Interviewer: The target is bacterial large ribosomal subunit protein bL21: MATKKKEITTAVAVIELGGKQFIVKEGDKVESEKLAAKEGDTITVKEVLLVNDGVETKVGTPYIEGASVSLKYDREALGEKVEIRKYKAKSRYRRTTGHRQTKSHLTVTGISLK

The starting nanobody, numbered sequentially along its chain, is: QVQLQESGGGLVQAGGSLRLSCTTSGFTDDRYTMSWFRQAPGEEREFVGAIKGYNPLTDYADSVKGRFTISRDNAKNTFYLQMNSLKTEDTAVYYCAKLNQDIFHEIEEIYDYWGQGTQVTVSS

The predicted pose of the binder on its target:
Amino acid sequence: MATKKKEITTAVAVIELGGKQFIVKEGDKVESEKLAAKEGDTITVKEVLLVNDGVETKVGTPYIEGASVSLKYDREALGEKVEIRKYKAKSRYRRTTGHRQTKSHLTVTGISLK
Amino acid sequence: QVQLQESGGGLVQAGGSLRLSCTTSGFTDDRYTMSWFRQAPGEEREFVGAIKGYNPLTDYADSVKGRFTISRDNAKNTFYLQMNSLKTEDTAVYYCAKLNQDIFHEIEEIYDYWGQGTQVTVSS
């Protein structure tokens, strides 16, 4: 008990964003499915499934009431290339049709338990 | 096609209550955010609050927290804004708006669909 303090400096949260879950702490970069936002916008996520503040863990059912994670929208950019192969006409040639999905890049700016 | 129709606006005395409705049609999934905005004469549209479609989490502007409540009735395809303890500064045209993503975002320009607005006037 002697090390337990309200001043714990790093919290970790699990959030849902863009249909996926992320383990995040302040300063983390997040790549999500495309979001409707502009560079510099603040996005607030209230779908917080878990928070660990270095002392105890709170778990939501499914979400922790009063918890939120703030993110700054950094930019929209093309993600990793997705390869699509056509078996009929192109299986004899090692030709790959690649598509890049537009992704959103965000930075976690804060985790709040209020 | 998505359509939004506000109703329930009117004249009310300060301290009173009023409930606005936003009747919706044409929604194809539950991955959206429905928001209320308001616009006083000569002002820009101001975010009031929002509710998500899939997980009905809510968020509110600081100016209305504790006084306004957003809810929905899926059987009636209707969203509500319950406004209590009304103040004269709540006088505005109120709009409902739909964003085709389930994120909380307060900037009006990203919203995909808008209703026509309903006038709320709070007299002293």
């Amino acid at each position: 008990m002697a090390t337990k303090k309200k001043e714990i400096t790093t919290a970790v949260a699990v959030i849902e964003l863009g249909g996926k879950q992320f383990i995040v702490k302040e300063g983390d970069k997040v790549e999500s499915e495309k979001l409707a936002a502009k560079e510099g916008d603040t996005i607030t996520v209230k779908e917080v499934l878990l928070v660990n503040d270095g002392v105890e863990t709170k778990v939501g059912t499914p979400y922790i009431e009063g918890a939120s994670v703030s993110l700054k929208y950094d930019r929209e950019a093309l993600g990793e290339k997705v390869e699509i192969r056509k078996y009929k006409a192109k299986s004899r040639y090692r030709r790959t049709t690649g598509h890049r999905q537009t992704k959103s890049h965000l930075t976690v700016t804060g985790i709040s338990l209020k | 096609q998505v359509q939004l129709q506000e109703s329930g606006g009117g004249l009310v005395q300060a301290g009173g209550s009023l409930r606005l409705s936003c009747t919706t049609s044409g929604f194809t999934d539950d991955r959206y955010t429905m928001s209320w905005f308001r616009q006083a004469p000569g002002e820009e549209r101001e975010f009031v609050g929002a509710i998500k479609g899939y997980n009905p989490l809510t968020d509110y502007a600081d100016s209305v927290k504790g006084r306004f409540t957003i809810s929905r009735d899926n059987a009636k395809n209707t969203f509500y804004l319950q406004m209590n303890s009304l103040k004269t500064e709540d006088t505005a045209v109120y709009y409902c708006a739909k964003l085709n993503q389930d994120i909380f975002h307060e900037i009006e320009e990203i919203y995909d669909y808008w209703g026509q607005g309903t006038q709320v006037t709070v007299s002293s």

Designer: All structures and binding effects here are computed estimates, untested by experiment.

Interviewer: Should binder Gln101 to Arg go into affinity maturation?

Designer: No, it is predicted to weaken binding. Gln101, in CDR3, hydrogen-bonds to the backbone of target Lys34 and Ala36. The arginine candidate cannot be placed reliably, perhaps because a longer, charged side chain fits that loop poorly.

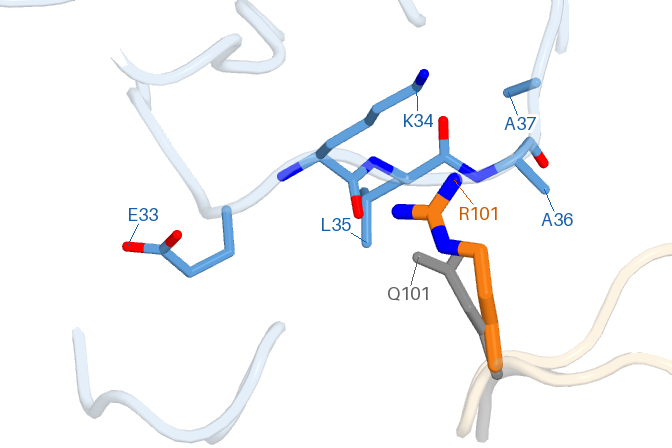
Gln101 to Arg overlaid on the incumbent's pose, with the old side chain gray, the new one orange and target Glu33 through Ala37 blue. Here and below, any dashes link polar atoms that lie close in one sampled model; the text goes by what most predictions agree on, which may be fewer bonds.

Interviewer: True or false: with His105 to Ile, the nanobody binds less well.

Designer: False; predicted binding is far better, and this becomes the incumbent. In CDR3, isoleucine gives up histidine's hydrogen bond to target Asp41 but still touches that residue and Ala37. Binder Glu109 loses its salt bridge to target Lys38, while binder Phe104 gains a backbone hydrogen bond with target Thr44. The branched side chain may seat the loop better against that strand.

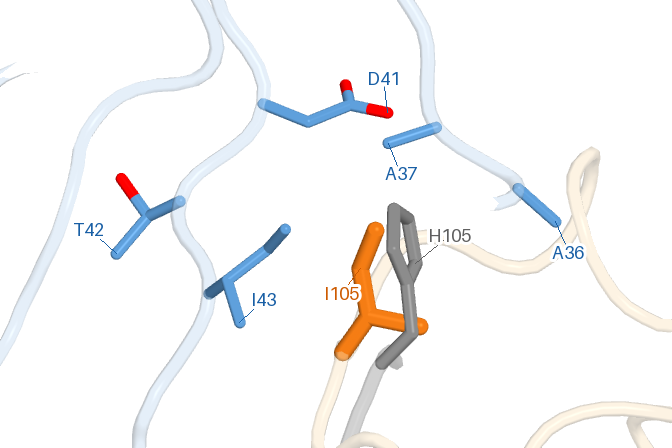
His105 to Ile beside target Ala37, Asp41 and Ile43.

Interviewer: Following Phe104 to Asp, how does the binder compare?

Designer: It is predicted to bind far worse. The CDR3 ring lies against target Thr44 and Lys46. Aspartate presumably cannot replace that broad nonpolar surface, and no dependable binding arrangement emerges.

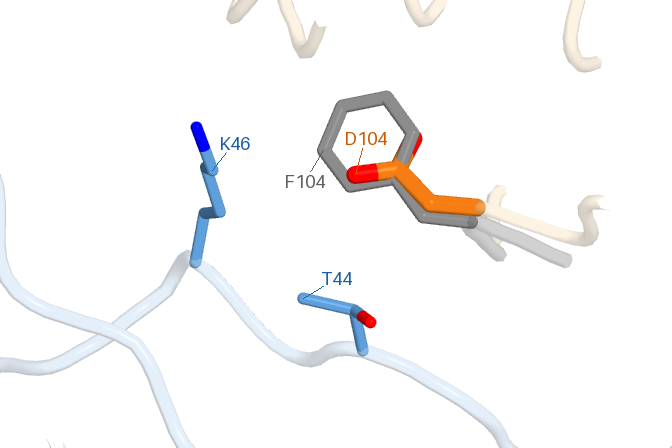
Phe104 to Asp overlaid on the incumbent's pose, near target Thr44 and Lys46.

Interviewer: Should Gln101 to Arg with Ile105 to Asp go forward?

Designer: No, expected binding falls sharply, and the pose is uncertain. Beyond removing glutamine's hydrogen bonds, the pair would put a negative charge near target Asp41. Repulsion is plausible, but the aspartate's effect is not isolated.

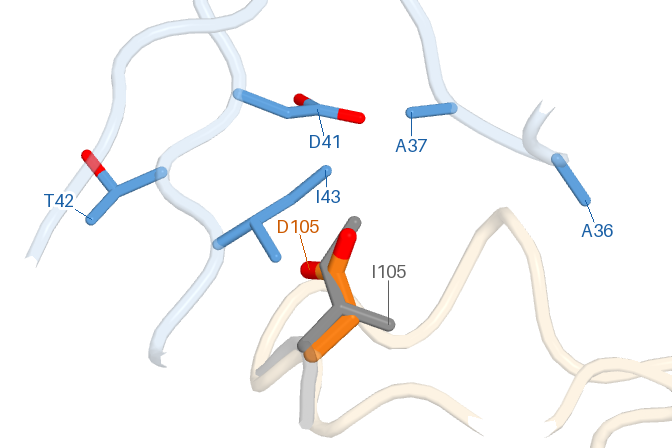
Ile105 to Asp overlaid on the incumbent's pose, near target Ala37 and Asp41.

Interviewer: True or false: Phe104 to Tyr leaves the binder behind the incumbent.

Designer: True, far behind in predicted binding. Tyrosine adds only a hydroxyl to the ring that meets target Thr44 and Lys46. That group may be hard to accommodate, though the modeled complex is too uncertain to show why.

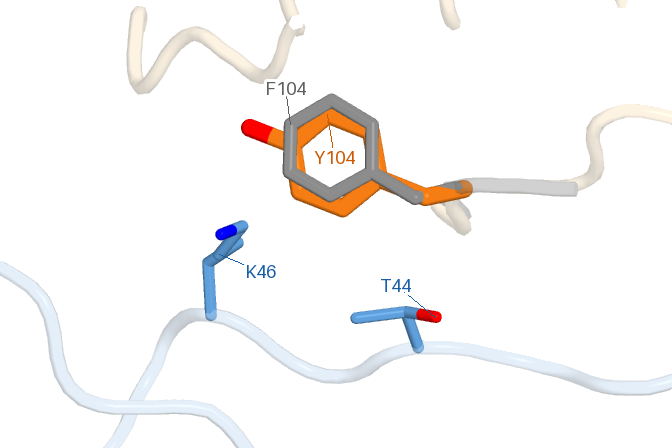
Phe104 to Tyr beside target Thr44 and Lys46.

Interviewer: How does the binder fare after Leu57 to Gln and Ile110 to Thr?

Designer: Far worse, by prediction. Leu57 in CDR2 rests against target Lys46, Glu47 and Tyr63, while Ile110 in CDR3 covers target Ala36 through Lys38. Making both polar may spoil that packing, but the new contacts are unresolved and neither substitution can be blamed alone.

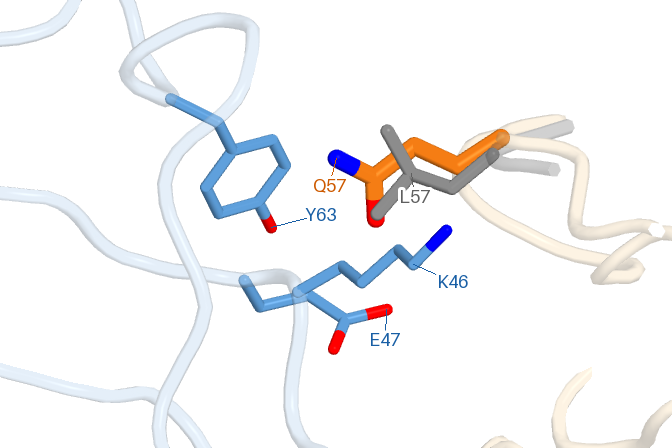
Leu57 to Gln beside target Lys46, Glu47 and Tyr63.

Interviewer: Should Gln101 to Leu and Ile110 to Leu be adopted together?

Designer: No, modeled binding is much weaker, with no settled placement. Leucine at binder position 101 cannot make glutamine's side-chain hydrogen bonds, and at 110 it changes the shape facing target Ala36 through Lys38. Either could matter.

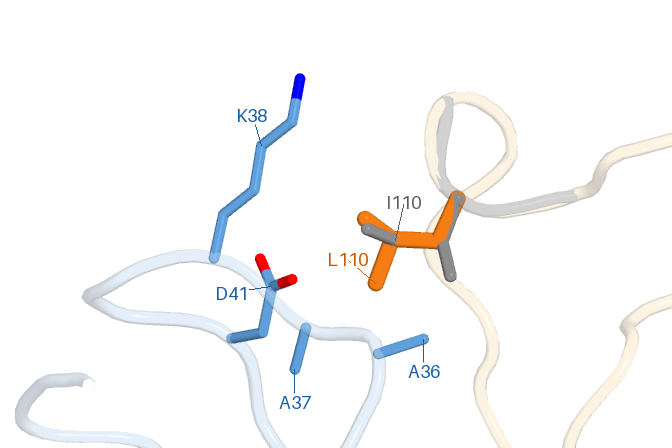
Ile110 to Leu overlaid on the incumbent's pose, near target Ala36, Ala37 and Lys38.

Interviewer: True or false: Pro56 to Gly weakens the nanobody's binding.

Designer: False; it is predicted to bind better and becomes the incumbent, retaining Ile105. Neither residue at this CDR2 position steadily touches the target, but neighboring Asn55 switches its hydrogen bond from target Tyr63 to Glu47. Glycine's flexibility may allow that adjustment.

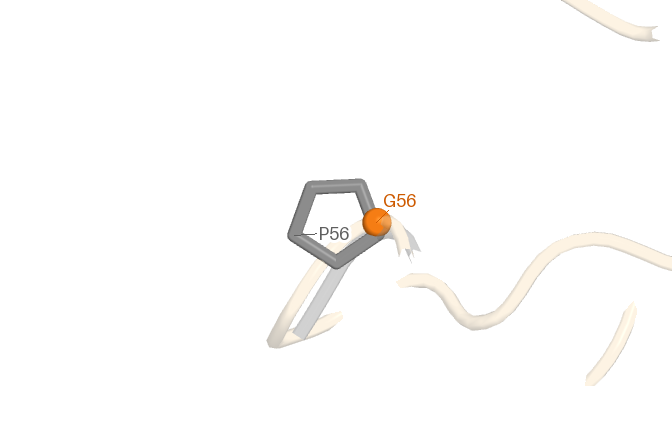
Pro56 to Gly, with no target residue close enough to draw.

Interviewer: After Tyr54 to Ser, how does the binder compare?

Designer: Computed binding is worse, so tyrosine stays. Neither side chain makes a lasting target contact from this CDR2 position. Binder Lys65 is no longer close to the like-charged target Lys114, which should if anything help, so the contacts do not explain the loss.

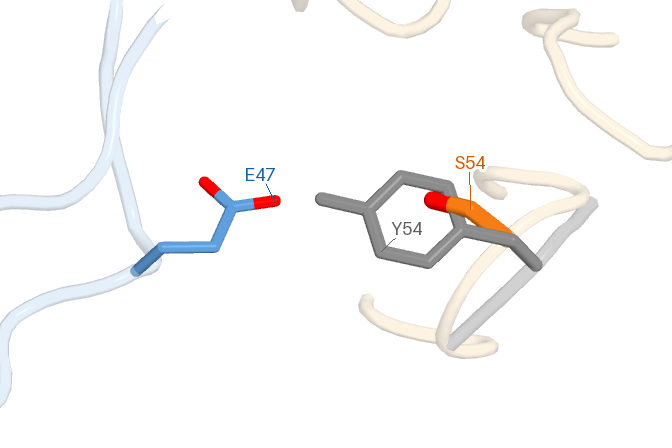
Tyr54 to Ser near target Glu47.

Interviewer: Does binder Leu57 to Tyr belong in affinity maturation?

Designer: No, it is expected to undermine binding severely. Leucine fits against target Lys46, Glu47 and Tyr63, whereas this candidate has no trustworthy pose. The larger ring may be too bulky there.

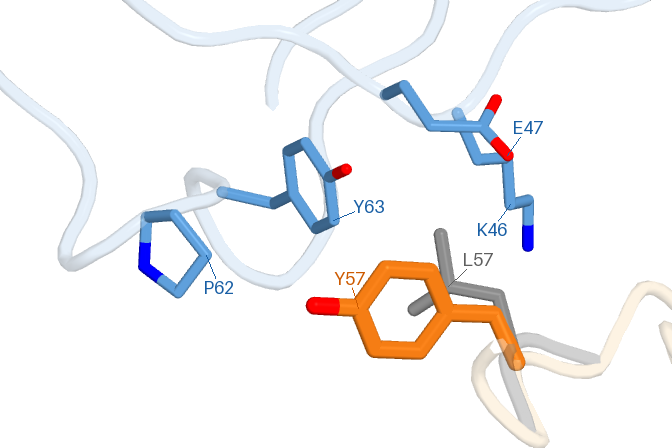
Leu57 to Tyr overlaid on the incumbent's pose, near target Lys46, Glu47 and Tyr63.

Interviewer: True or false: with Ile105 to Arg, the binder falls short of the incumbent.

Designer: True, predicted binding is weaker. Arginine keeps isoleucine's contacts, adding a salt bridge to target Asp41 and a hydrogen bond to the target's Ala36 backbone. However, binder Phe104 loses its backbone bond to target Thr44, and binder Gln101 its packing against target Ala36. Those losses may outweigh the attractive charge pair.

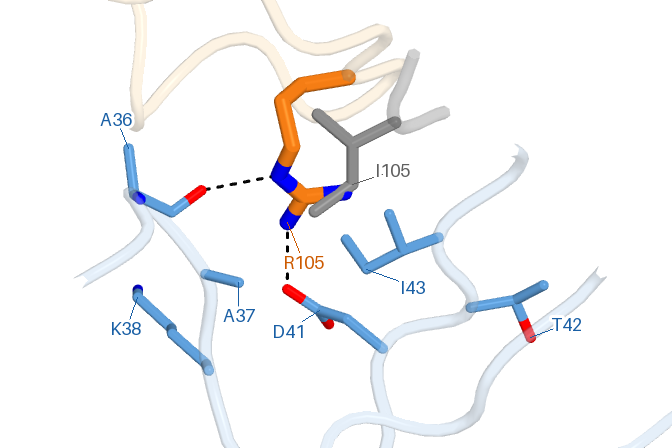
Ile105 to Arg beside target Ala36, Ala37, Asp41 and Ile43.

Interviewer: Where do Ile103 to Leu and Phe104 to Arg leave the binder?

Designer: Far below the incumbent in modeled binding, and without a reliable placement. Ile103 in CDR3 only grazes target Leu17, Leu35, Ala36 and Ile43. Arginine would replace the neighboring ring with a positive charge near target Lys46, a plausible penalty, though the two substitutions are not separated.

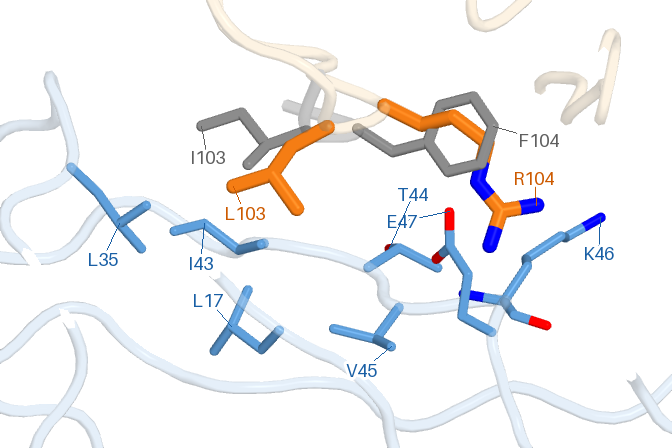
Ile103 to Leu and Phe104 to Arg overlaid on the incumbent's pose, near target Leu35, Ile43, Thr44 and Lys46.

Interviewer: With Gly56 now in the binder, should Gln101 to Leu and Ile110 to Leu go forward?

Designer: No, predicted binding again drops steeply. The original residues hold the target loop from Leu35 to Lys38, including a hydrogen bond to its Ala36 backbone. The leucine pair yields no convincing complex, so the altered CDR2 apparently cannot compensate.

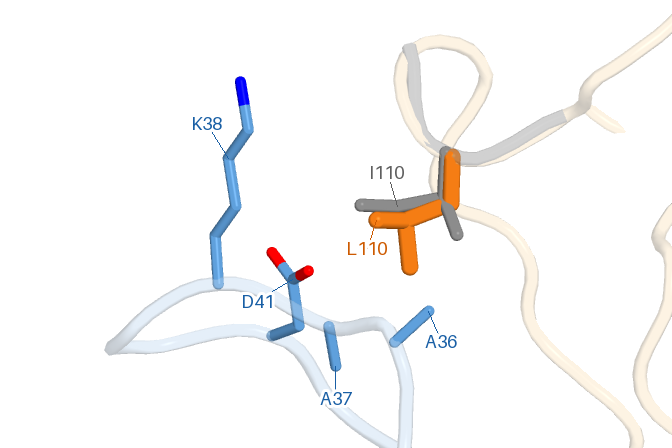
Ile110 to Leu overlaid on the incumbent's pose, near target Ala36 through Lys38 and Asp41.

Interviewer: True or false: Thr58 to Asp makes the nanobody bind less well.

Designer: False; it is expected to bind about equally, and the incumbent stays. This CDR2 position hydrogen-bonds to target Lys46 through its backbone, which may explain the tolerance. Binder Ile110 loses its contacts with target Ala36 through Lys38, without evident cost.

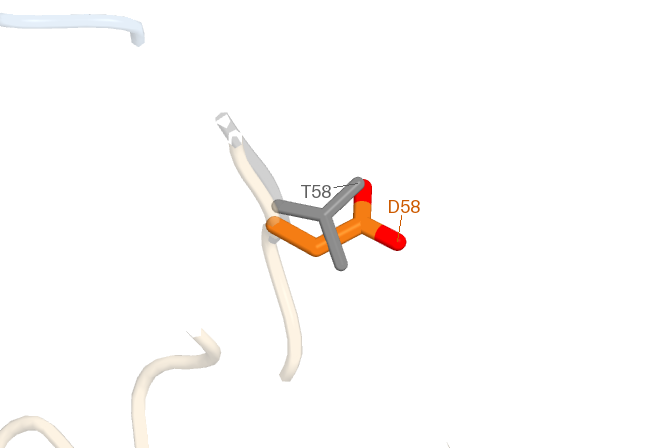
Thr58 to Asp, with no target residue close enough to draw.

Interviewer: Following Ile107 to Asn and Ile110 to Val, how does the binder compare?

Designer: It is predicted to bind far better and becomes the incumbent. In CDR3, Asn107 keeps isoleucine's contact with target Asp41 and adds a hydrogen bond, as suits an amide beside a carboxylate. The smaller Val110 still meets target Ala36 and Ala37, but not Lys38. Binder Ile103 settles against target Leu35, while binder Gln101 loses packing against target Ala36. The credit belongs to the pair.

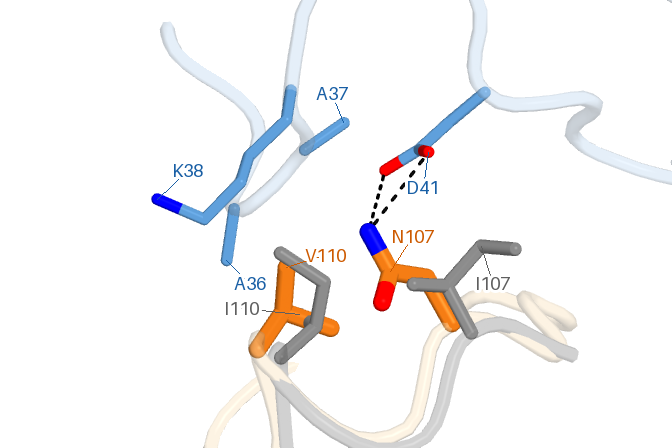
Ile107 to Asn and Ile110 to Val beside target Ala36, Ala37, Lys38 and Asp41.

Interviewer: Should binder Lys52 to Val and Asp59 to Trp be included?

Designer: No, computed binding weakens. The original CDR2 residues form salt bridges with target Glu47 and Lys46, respectively, and both bridges disappear. Valine scarcely reaches Glu47, and tryptophan's contacts with target Thr44 and Lys46 apparently do not make up the difference.

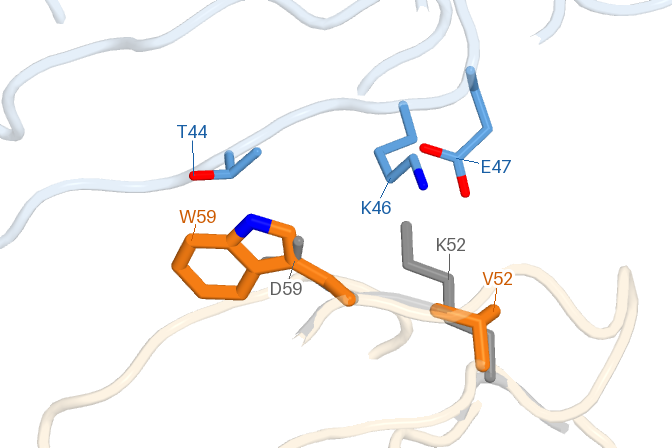
Lys52 to Val and Asp59 to Trp beside target Thr44, Lys46 and Glu47.

Interviewer: True or false: Lys52 to Leu with Gln101 to Ile weakens the binder.

Designer: True, and the predicted loss is large. These nonpolar side chains can supply neither the salt bridge to target Glu47 nor the hydrogen bonds to the target backbone at Lys34 and Ala36. Both losses may contribute, but the resulting pose is uncertain.

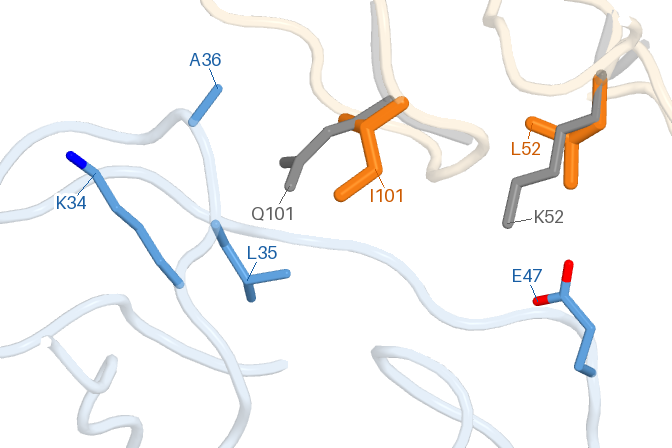
Lys52 to Leu and Gln101 to Ile overlaid on the incumbent's pose, near target Lys34, Leu35, Ala36 and Glu47.

Interviewer: Which candidate ranks highest overall?

Designer: The one carrying His105 to Ile, Pro56 to Gly, Ile107 to Asn and Ile110 to Val. It is predicted to bind far better than the start, with a confidently modeled interface: QVQLQESGGGLVQAGGSLRLSCTTSGFTDDRYTMSWFRQAPGEEREFVGAIKGYNGLTDYADSVKGRFTISRDNAKNTFYLQMNSLKTEDTAVYYCAKLNQDIFIENEEVYDYWGQGTQVTVSS

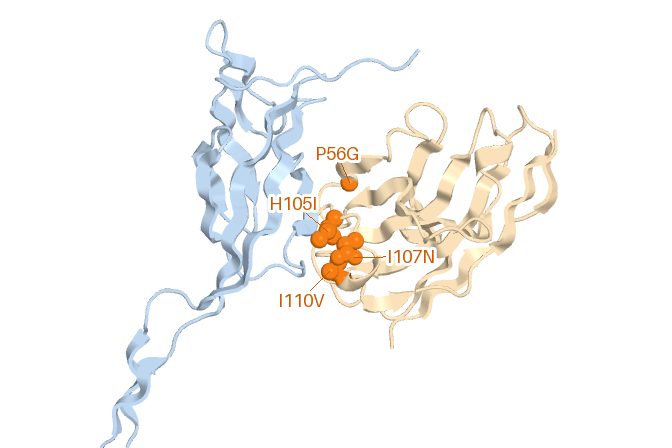
The final complex, with the target pale blue, the binder pale orange and side chains that differ from the start as orange spheres.

Interviewer: What does this target want from a binder?

Designer: The predictions favor a CDR3 that combines close packing with well-placed hydrogen bonds. Glutamine at 101 bonds to the backbone of the target's Lys34 to Ala36 stretch, with aliphatic residues at 103 and 110 against the same loop. Phenylalanine at 104 lies along target Thr44 and Lys46, and isoleucine at 105 outranks both histidine and arginine. Asparagine at 107, favored together with valine at 110, engages target Asp41.

In CDR2, they favor Lys52 and Asp59 opposite target Glu47 and Lys46, leucine at 57 and glycine at 56. Tyrosine is preferred to serine at 54 for unclear reasons, while 58 tolerates aspartate.

They argue against replacing binder Gln101, putting tyrosine or a charge at 104, placing tyrosine at 57, or trading both CDR2 salt bridges for nonpolar contacts. Even a new salt bridge may be a poor bargain when the backbone bond to target Thr44 is lost.